Designing a minibinder against a DUF309 domain protein

The binder covers a helical surface of a DUF309 domain-containing protein from Candidatus Kryptonia, where aromatic and aliphatic side chains lie among histidines and charged residues. All structures and outcomes here come from computation, not experiment.

Target sequence: MSIDRFLKGVQEFNSELFFECHDTLEEIWNEERNPEIKKFYHGLIHIAVGFYHLTNLNFRGATSQLKKAIAKLNDYPEIYMNVKLSELLSEVKLWLEKIENTPPNENFNFENLPKIKLVDKNENR

Starting binder, 63 residues: SPDPEEIYRAFLETGDPAEMREQLLDLYERTGGPAEVYKVKKLAKGKNPAAALVVSRVMIELH

The two are predicted to dock like this:
């Protein structure tokens, strides 16, 4: 049951429905009792909220949230809870750098926002 | 200091999202976390989309 909700949150994130993604992940996060797993979900919530702020032109809010995500998730394994996590964090770090290095008066390119990728049953990574 | 049910009922009477936001922020501070705030969302879910949205907007700011 909770795996179905997690997959919904992933699909929402990958569809750039970041507000919806954060709502879905919050339900899971609030119910989680294992501190390590709870922190993992909170890190993903920070990513979703960061990109929500970014796409709403709140660059300060985006920066703050993406930094919190990196701080929480940096010590997790490359793959955690079937998420290709190090790949996701690499994209988040690139987006954070892009936000921090774009002057306030320049057009910001919102193309190719990150996707959460899951391991398939047939993958051995 | 109103509990989750009183906050939800106040919104049903006033429809005032700014007042509800203030009450939710106070509830979060008084109770030290999101658990009591989320009870308000559970009360609203499926019944009052506007109230549920206020809760969701407060939570997105608290992370």
């Amino acid at each position: 049951m909770s795996i179905d909700r997690f997959l919904k949150g992933v699909q929402e994130f990958n569809s750039e429905l970041f507000f919806e993604c954060h709502d879905t992940l919050e339900e899971i996060w609030n119910e989680e009792r294992n501190p390590e797993i709870k922190k993992f979900y909170h890190g993903l919530i920070h990513i979703a909220v960061g990109f929500y702020h970014l796409t709403n032109l709140n660059f300060r809010g985006a920066t703050s949230q993406l930094k919190k995500a990196i701080a929480k998730l940096n010590d997790y394994p490359e793959i955690y809870m079937n998420v290709k996590l190090s790949e996701l964090l690499s994209e988040v770090k690139l987006w954070l750098e892009k936000i921090e290095n774009t002057p306030p008066n320049e057009n910001f390119n919102f193309e190719n926002l990150p996707k959460i990728k899951l391991v398939d049953k047939n993958e051995n990574r | 200091s109103p509990d989750p049910e009183e906050i939800y009922r106040a919104f049903l009477e006033t429809g005032d999202p700014a007042e509800m936001r203030e009450q939710l922020l106070d509830l979060y501070e008084r109770t030290g976390g999101p658990a009591e705030v989320y009870k308000v969302k559970k009360l609203a879910k499926g019944k009052n989309p506007a109230a549920a949205l206020v809760v969701s907007r407060v939570m997105i700011e608290l992370h």

The binder's helix 4 sets Leu53, Ser56, Arg57 and Ile60 around target Phe19, with Met59 against target Glu26. From helix 3, Pro34 meets target Trp29 and Tyr38 meets target Glu27 and Asn30. Binder Lys41 and Lys45 form salt bridges with target Asp23 and Glu27, respectively, and His63 ends the chain. Every edit is to the binder, and each design is compared with the template, the best design so far.

Would you expect L53M+S56V to destabilise the complex? Yes, it is predicted to be greatly destabilised. Both original residues touch target Phe19, and Ser56 also hydrogen-bonds to target Asp23, which valine's side chain cannot do. The variant cannot be placed reliably, so its contacts are unknown.

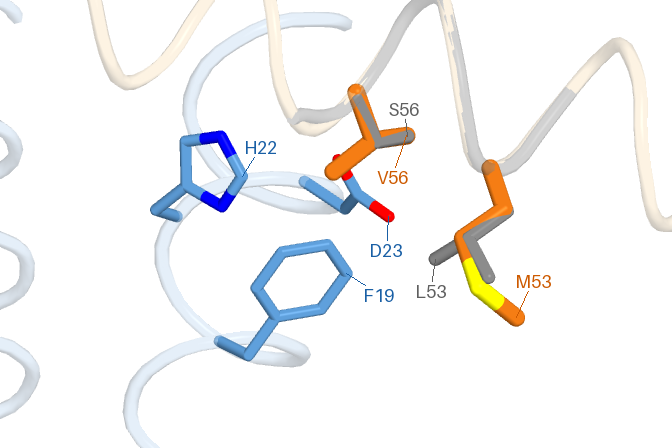
S56V and L53M overlaid on the template's pose near target Phe19, His22 and Asp23, with old side chains gray, new ones orange and target residues blue. Here and below, any dashes link polar atoms that lie close in one sampled model; the description keeps to bonds found in a majority of the models.

In which direction, if any, does Y38L+M59R move binding? Predicted binding stays about level, and the template stands. Arg59 adds a salt bridge to target Glu26, while Leu38 keeps target Asn30 but loses Glu27. Binder His63 gains a hydrogen bond to target His22, but it and Pro34 leave target Trp29. Gains and losses may cancel.

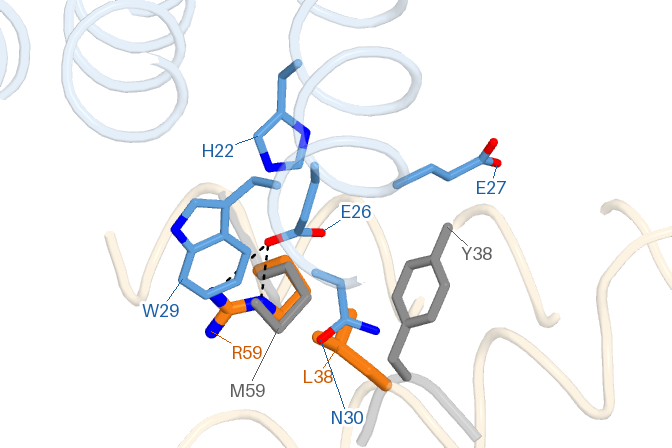
Y38L and M59R with target His22, Glu26, Glu27, Trp29 and Asn30.

Is M59K+H63Y an improvement or a regression? A predicted regression, with an uncertain binding position. Binder His63 hydrogen-bonds to target Glu26 and His42 and rests against Trp29 and Ile45. The longer tyrosine may not reproduce that arrangement, though the lysine replacing Met59 could also contribute.

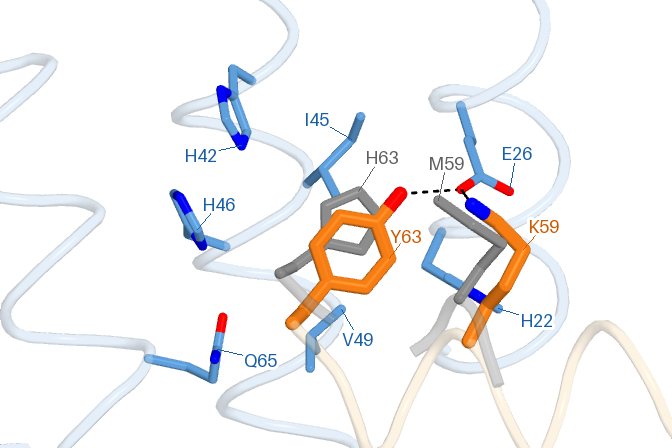
H63Y and M59K with target residues including Glu26, His42 and Ile45.

True or false: P34S+S56D would boost affinity. False; predicted affinity falls sharply, and no dependable model of the complex emerges. Serine offers target Trp29 less nonpolar surface than proline, and aspartate puts a negative charge where Ser56 bonded to target Asp23, inviting repulsion.

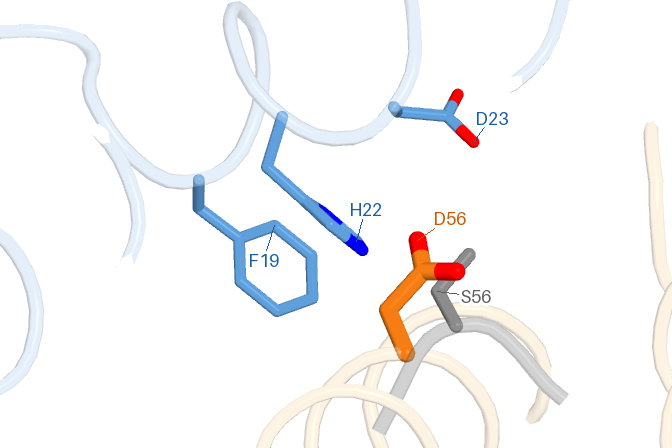
S56D with target Phe19, His22 and Asp23.

How would you rate L53F+S56I for binding? Most likely very harmful, with the modelled placement again in doubt. Both edits add bulk beside target Phe19, and isoleucine gives up the hydroxyl that reaches target Asp23. Position 56 may need a small, neutral hydrogen-bond donor, though it never changes alone.

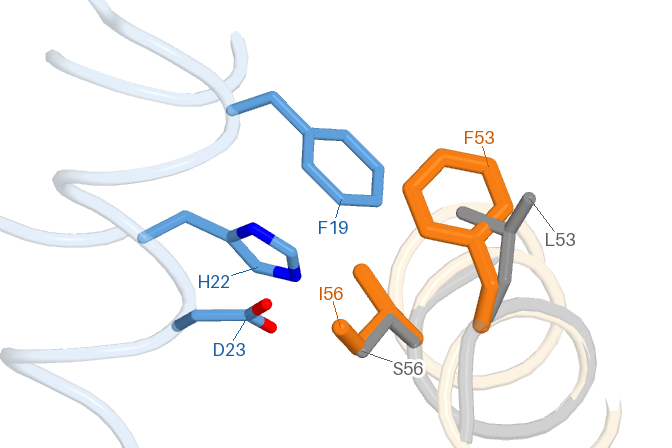
S56I and L53F overlaid on the template's pose near target Phe19, His22 and Asp23.

Would you expect E22R+I60L to destabilise the complex? No, it is likely stabilised, and this design becomes the template. Leu60 touches the same target residues as isoleucine: Phe19, His22, Val49 and Tyr52. Binder position 22, in helix 2, has no lasting target contact before or after. Leucine may fit better, or arginine may complement the acidic patch from afar; the edits cannot be separated.

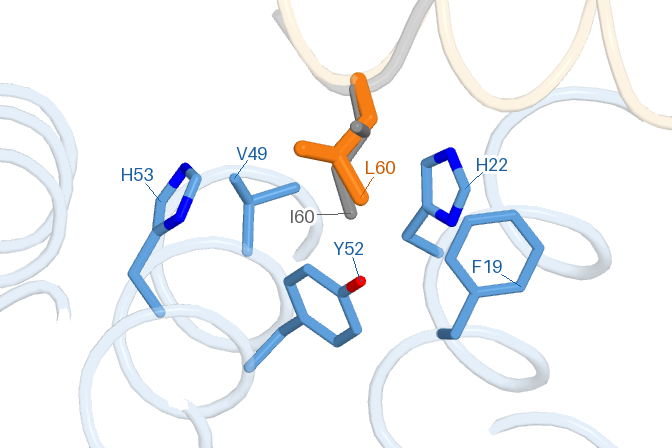
I60L with target Phe19, His22, Val49, Tyr52 and His53.

Which way, if any, does binding move with P34I+H63M? Downward, by prediction. Ile34 keeps proline's contact with target Trp29. Met63 lies against target Glu26, Trp29, His42 and Ile45 and makes a backbone hydrogen bond to His42, but histidine's side-chain hydrogen bonds and its backbone bonds to target Gln65 and Lys68 disappear. Nonpolar contact may be a poor substitute here.

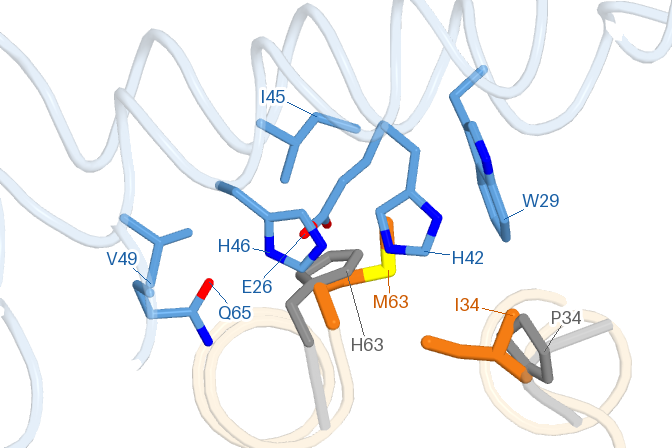
H63M and P34I with target residues including Glu26, Trp29, His42 and Ile45.

Does Y38R+L60F improve on the template or regress? It regresses severely in the prediction. Arg38 hydrogen-bonds to target Asn30 but loses Glu27, and Phe60 adds target His53 to leucine's neighbours. Meanwhile, binder Pro34 leaves target Trp29 and Ser56 loses a backbone hydrogen bond to target His22. The larger ring may wedge the helices apart.

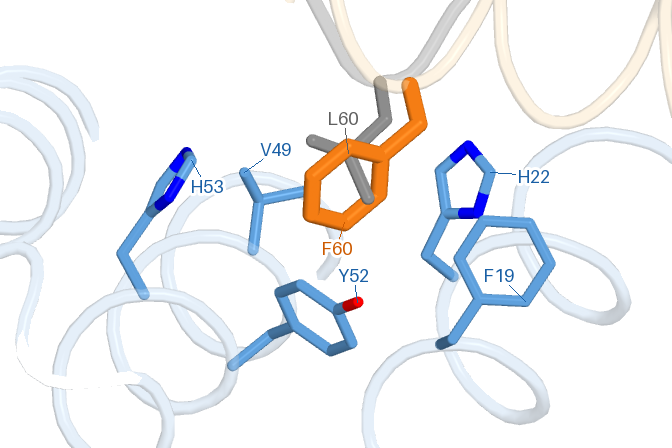
L60F with target Phe19, His22, Val49, Tyr52 and His53.

True or false: K41Y+H63N would raise affinity. False; expected affinity drops steeply, and the binder's position is unresolved. Tyrosine cannot form Lys41's salt bridge with target Asp23. Asparagine can hydrogen-bond, but lacks the ring that His63 sets against target Trp29 and Ile45. Either loss could matter.

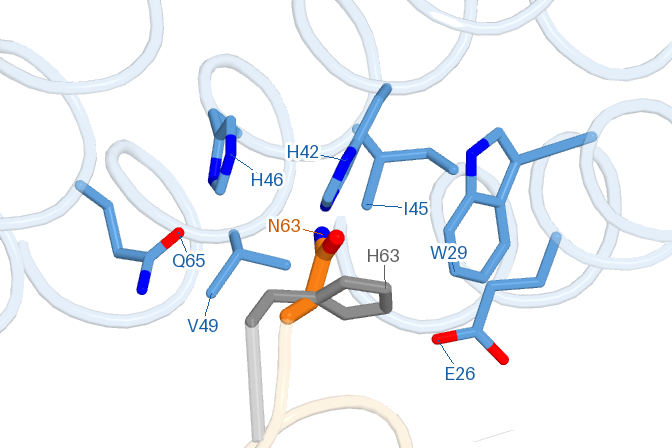
H63N overlaid on the template's pose near target Glu26, Trp29, His42 and Ile45.

What rating does L60V+H63Y deserve? Most likely very harmful to binding, with no trustworthy placement. The shorter valine may underfill Leu60's space among target Phe19, His22, Val49 and Tyr52, while tyrosine again disturbs the position that bonds to target Glu26 and His42.

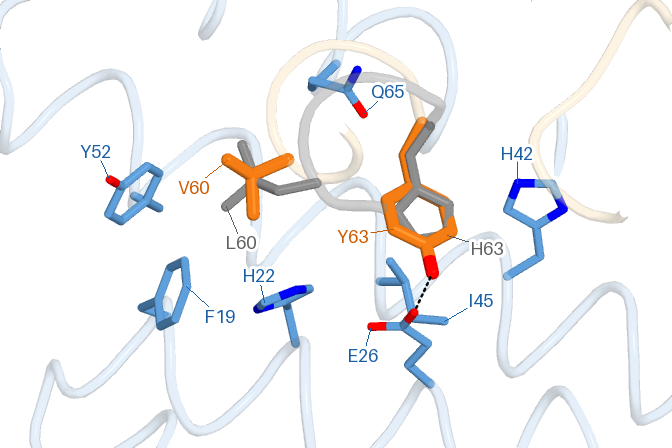
H63Y and L60V with target residues including Phe19, Glu26, His42 and Tyr52.

Should Y38F+L60E destabilise the complex? Yes, the prediction is strong destabilisation and an uncertain binding position. Phenylalanine removes only the hydroxyl of binder Tyr38, whereas glutamate brings a charge into Leu60's largely nonpolar site by target Phe19 and Val49. The latter seems the likelier cause, since burying charge is costly.

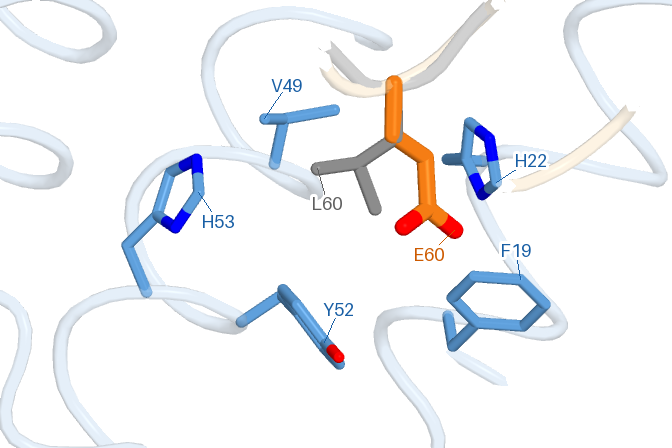
L60E overlaid on the template's pose near target Phe19, His22, Val49 and Tyr52.

In which direction, if any, does P34L+A35E shift binding? Strongly upward, by prediction, and both edits join E22R+I60L in the template. Leu34 keeps the contact with target Trp29. Where binder Ala35 had no lasting partner, Glu35 leans on Trp29 and forms a salt bridge with target Lys38. Binder Tyr38 shifts from target Glu27 to Glu26, and His63 leaves Trp29. The added charge pair and coverage of the tryptophan plausibly explain the joint gain.

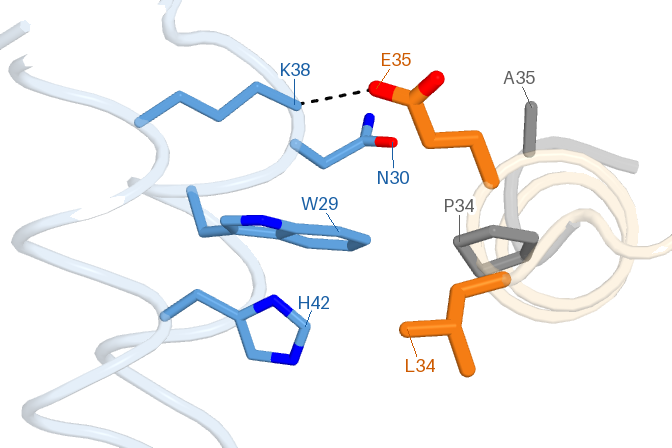
P34L and A35E with target Trp29, Asn30, Lys38 and His42.

Is E19R+Y38V a step forward or back? A predicted step back. Binder position 19, in helix 2, stays clear of the target. Val38 retains tyrosine's neighbours, target Glu26 and Asn30, and binder Lys41 gains a salt bridge to Glu26. These contacts do not explain the decline.

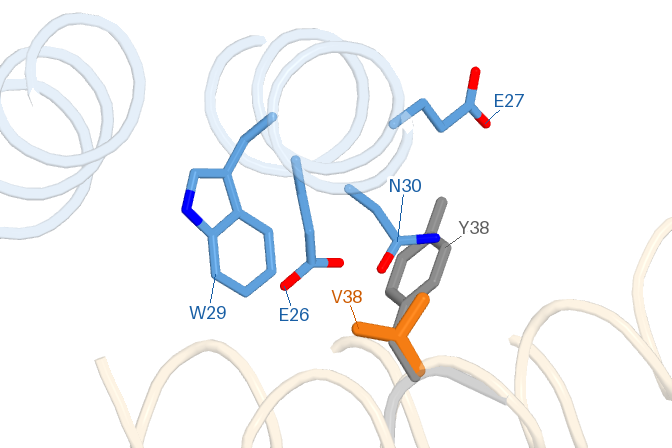
Y38V with target Glu26, Glu27, Trp29 and Asn30.

True or false: R57I+M59R would boost affinity. False; computed affinity is much lower. Arg59 pairs with target Glu26, and binder Lys41 and Lys45 gain salt bridges too. However, Ile57 loses arginine's contact with target Phe19, binder Leu53 also leaves that ring, and Ser56 loses its bonds to target His22 and Asp23. Extra salt bridges apparently cannot offset a loosened helix 4.

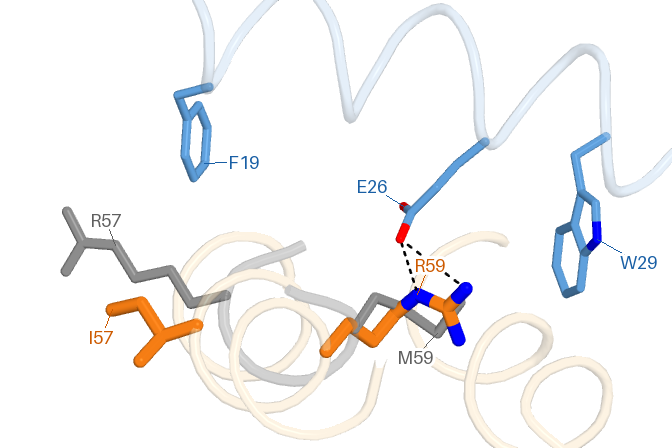
M59R and R57I with target Phe19, Glu26 and Trp29.

How does Y38V+E61D rate? Harmful to binding, most likely. Asp61 in helix 4 only grazes target His53, where glutamate had no steady partner. Val38 again touches target Glu26 and Asn30, and binder Lys41 again reaches Glu26. The contacts offer no clear cause.

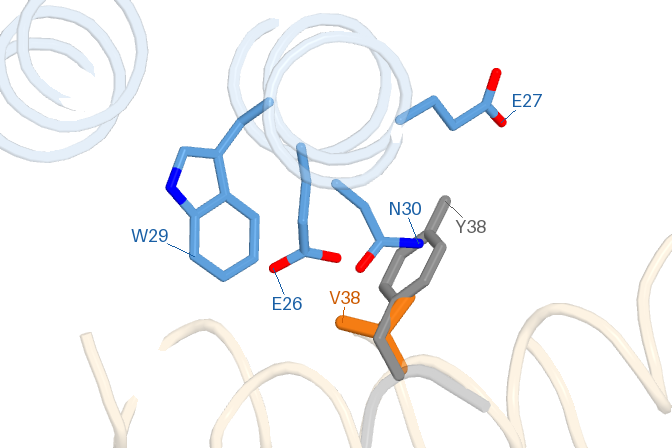
Y38V beside target Glu26, Glu27, Trp29 and Asn30.

Would you expect Y38D+M59F to destabilise the complex? Yes, severe destabilisation is predicted, and the binder cannot be positioned with confidence. Both original residues lie against target Glu26. Aspartate may be repelled by this acidic patch, and phenylalanine may adapt to it less readily than flexible methionine.

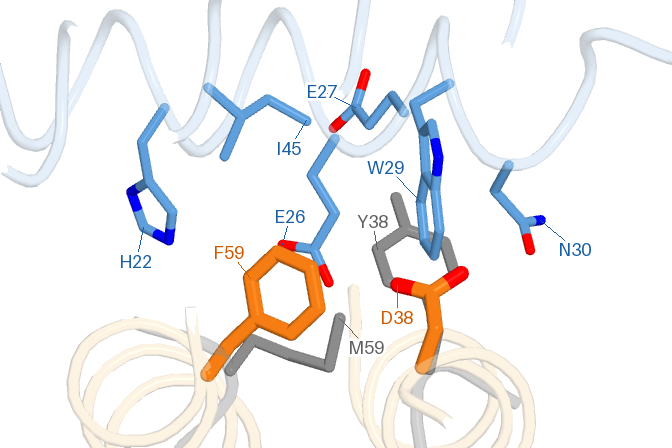
Y38D and M59F with target residues including Glu26, Glu27, Trp29 and Asn30.

Which way, if any, does E13A+Y38V take binding? Downward, in the prediction. Binder position 13, in helix 1, stays off the interface, while Val38 and Lys41 behave as in the other Y38V designs. The same decline with different companion edits points to Y38V. Valine may cover target Glu26 and Asn30 less fully than tyrosine, and its branching suits helices poorly.

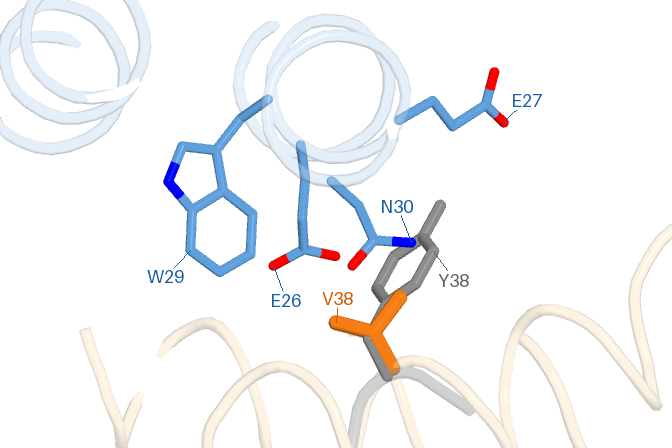
Y38V next to target Glu26, Glu27, Trp29 and Asn30.

Is L34Y+E35L an improvement or a regression? A predicted regression. Tyr34 touches target His42 as well as Trp29, and binder His63 regains Trp29. But Leu35 merely brushes target Asn30, giving up glutamate's contact with Trp29 and salt bridge to target Lys38, and binder Tyr38 leaves target Glu26. This suggests that Glu35 matters, though position 34 changes too.

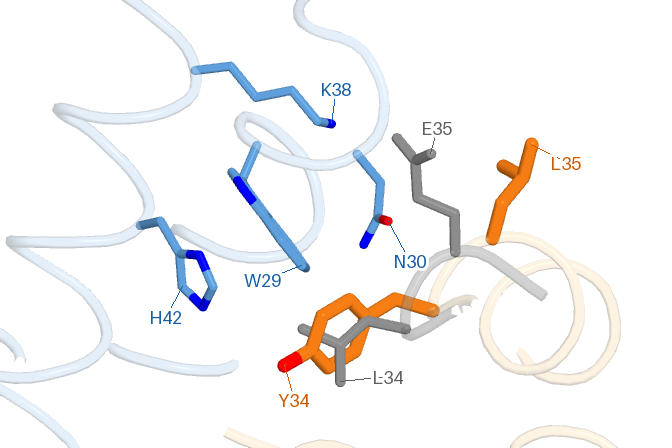
L34Y and E35L with target Trp29, Asn30, Lys38 and His42.

The best design overall carries E22R+P34L+A35E+I60L. It is predicted to bind far better than the starting binder, and its interface is modelled with confidence.

Final sequence: SPDPEEIYRAFLETGDPAEMRRQLLDLYERTGGLEEVYKVKKLAKGKNPAAALVVSRVMLELH

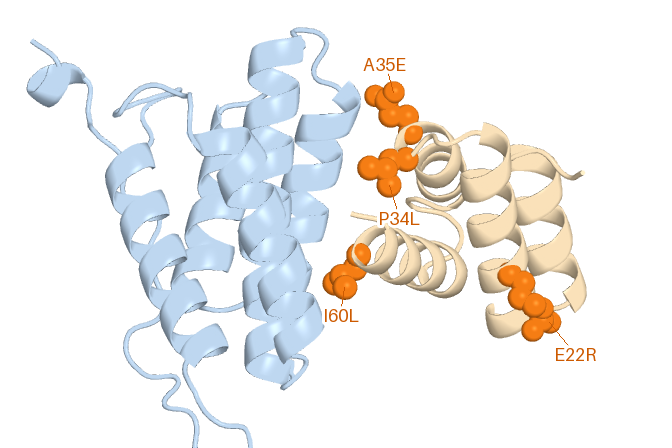
The final complex, with the target pale blue, the binder pale orange and side chains that differ from the start as orange spheres.

The predictions favor a binder that holds both aromatic landmarks, target Phe19 and Trp29. Around Phe19, they favor binder Leu53 and Arg57, a small hydroxyl side chain at 56 to reach target Asp23, and a medium aliphatic residue, best seen as leucine, at 60. At Trp29, they favor leucine at 34 together with glutamate at 35, which also pairs with target Lys38. Along the target's acidic patch, they favor Tyr38 and Met59, with lysines at 41 and 45 for salt bridges, and histidine at 63 for its combination of ring contact and hydrogen bonds.

Because edits come in pairs, the cautions are inferences. The predictions disfavor bulky or acidic residues at binder position 56, valine, phenylalanine or glutamate at 60, valine or aspartate at 38, replacing His63, and gaining salt bridges at the expense of the fit around target Phe19.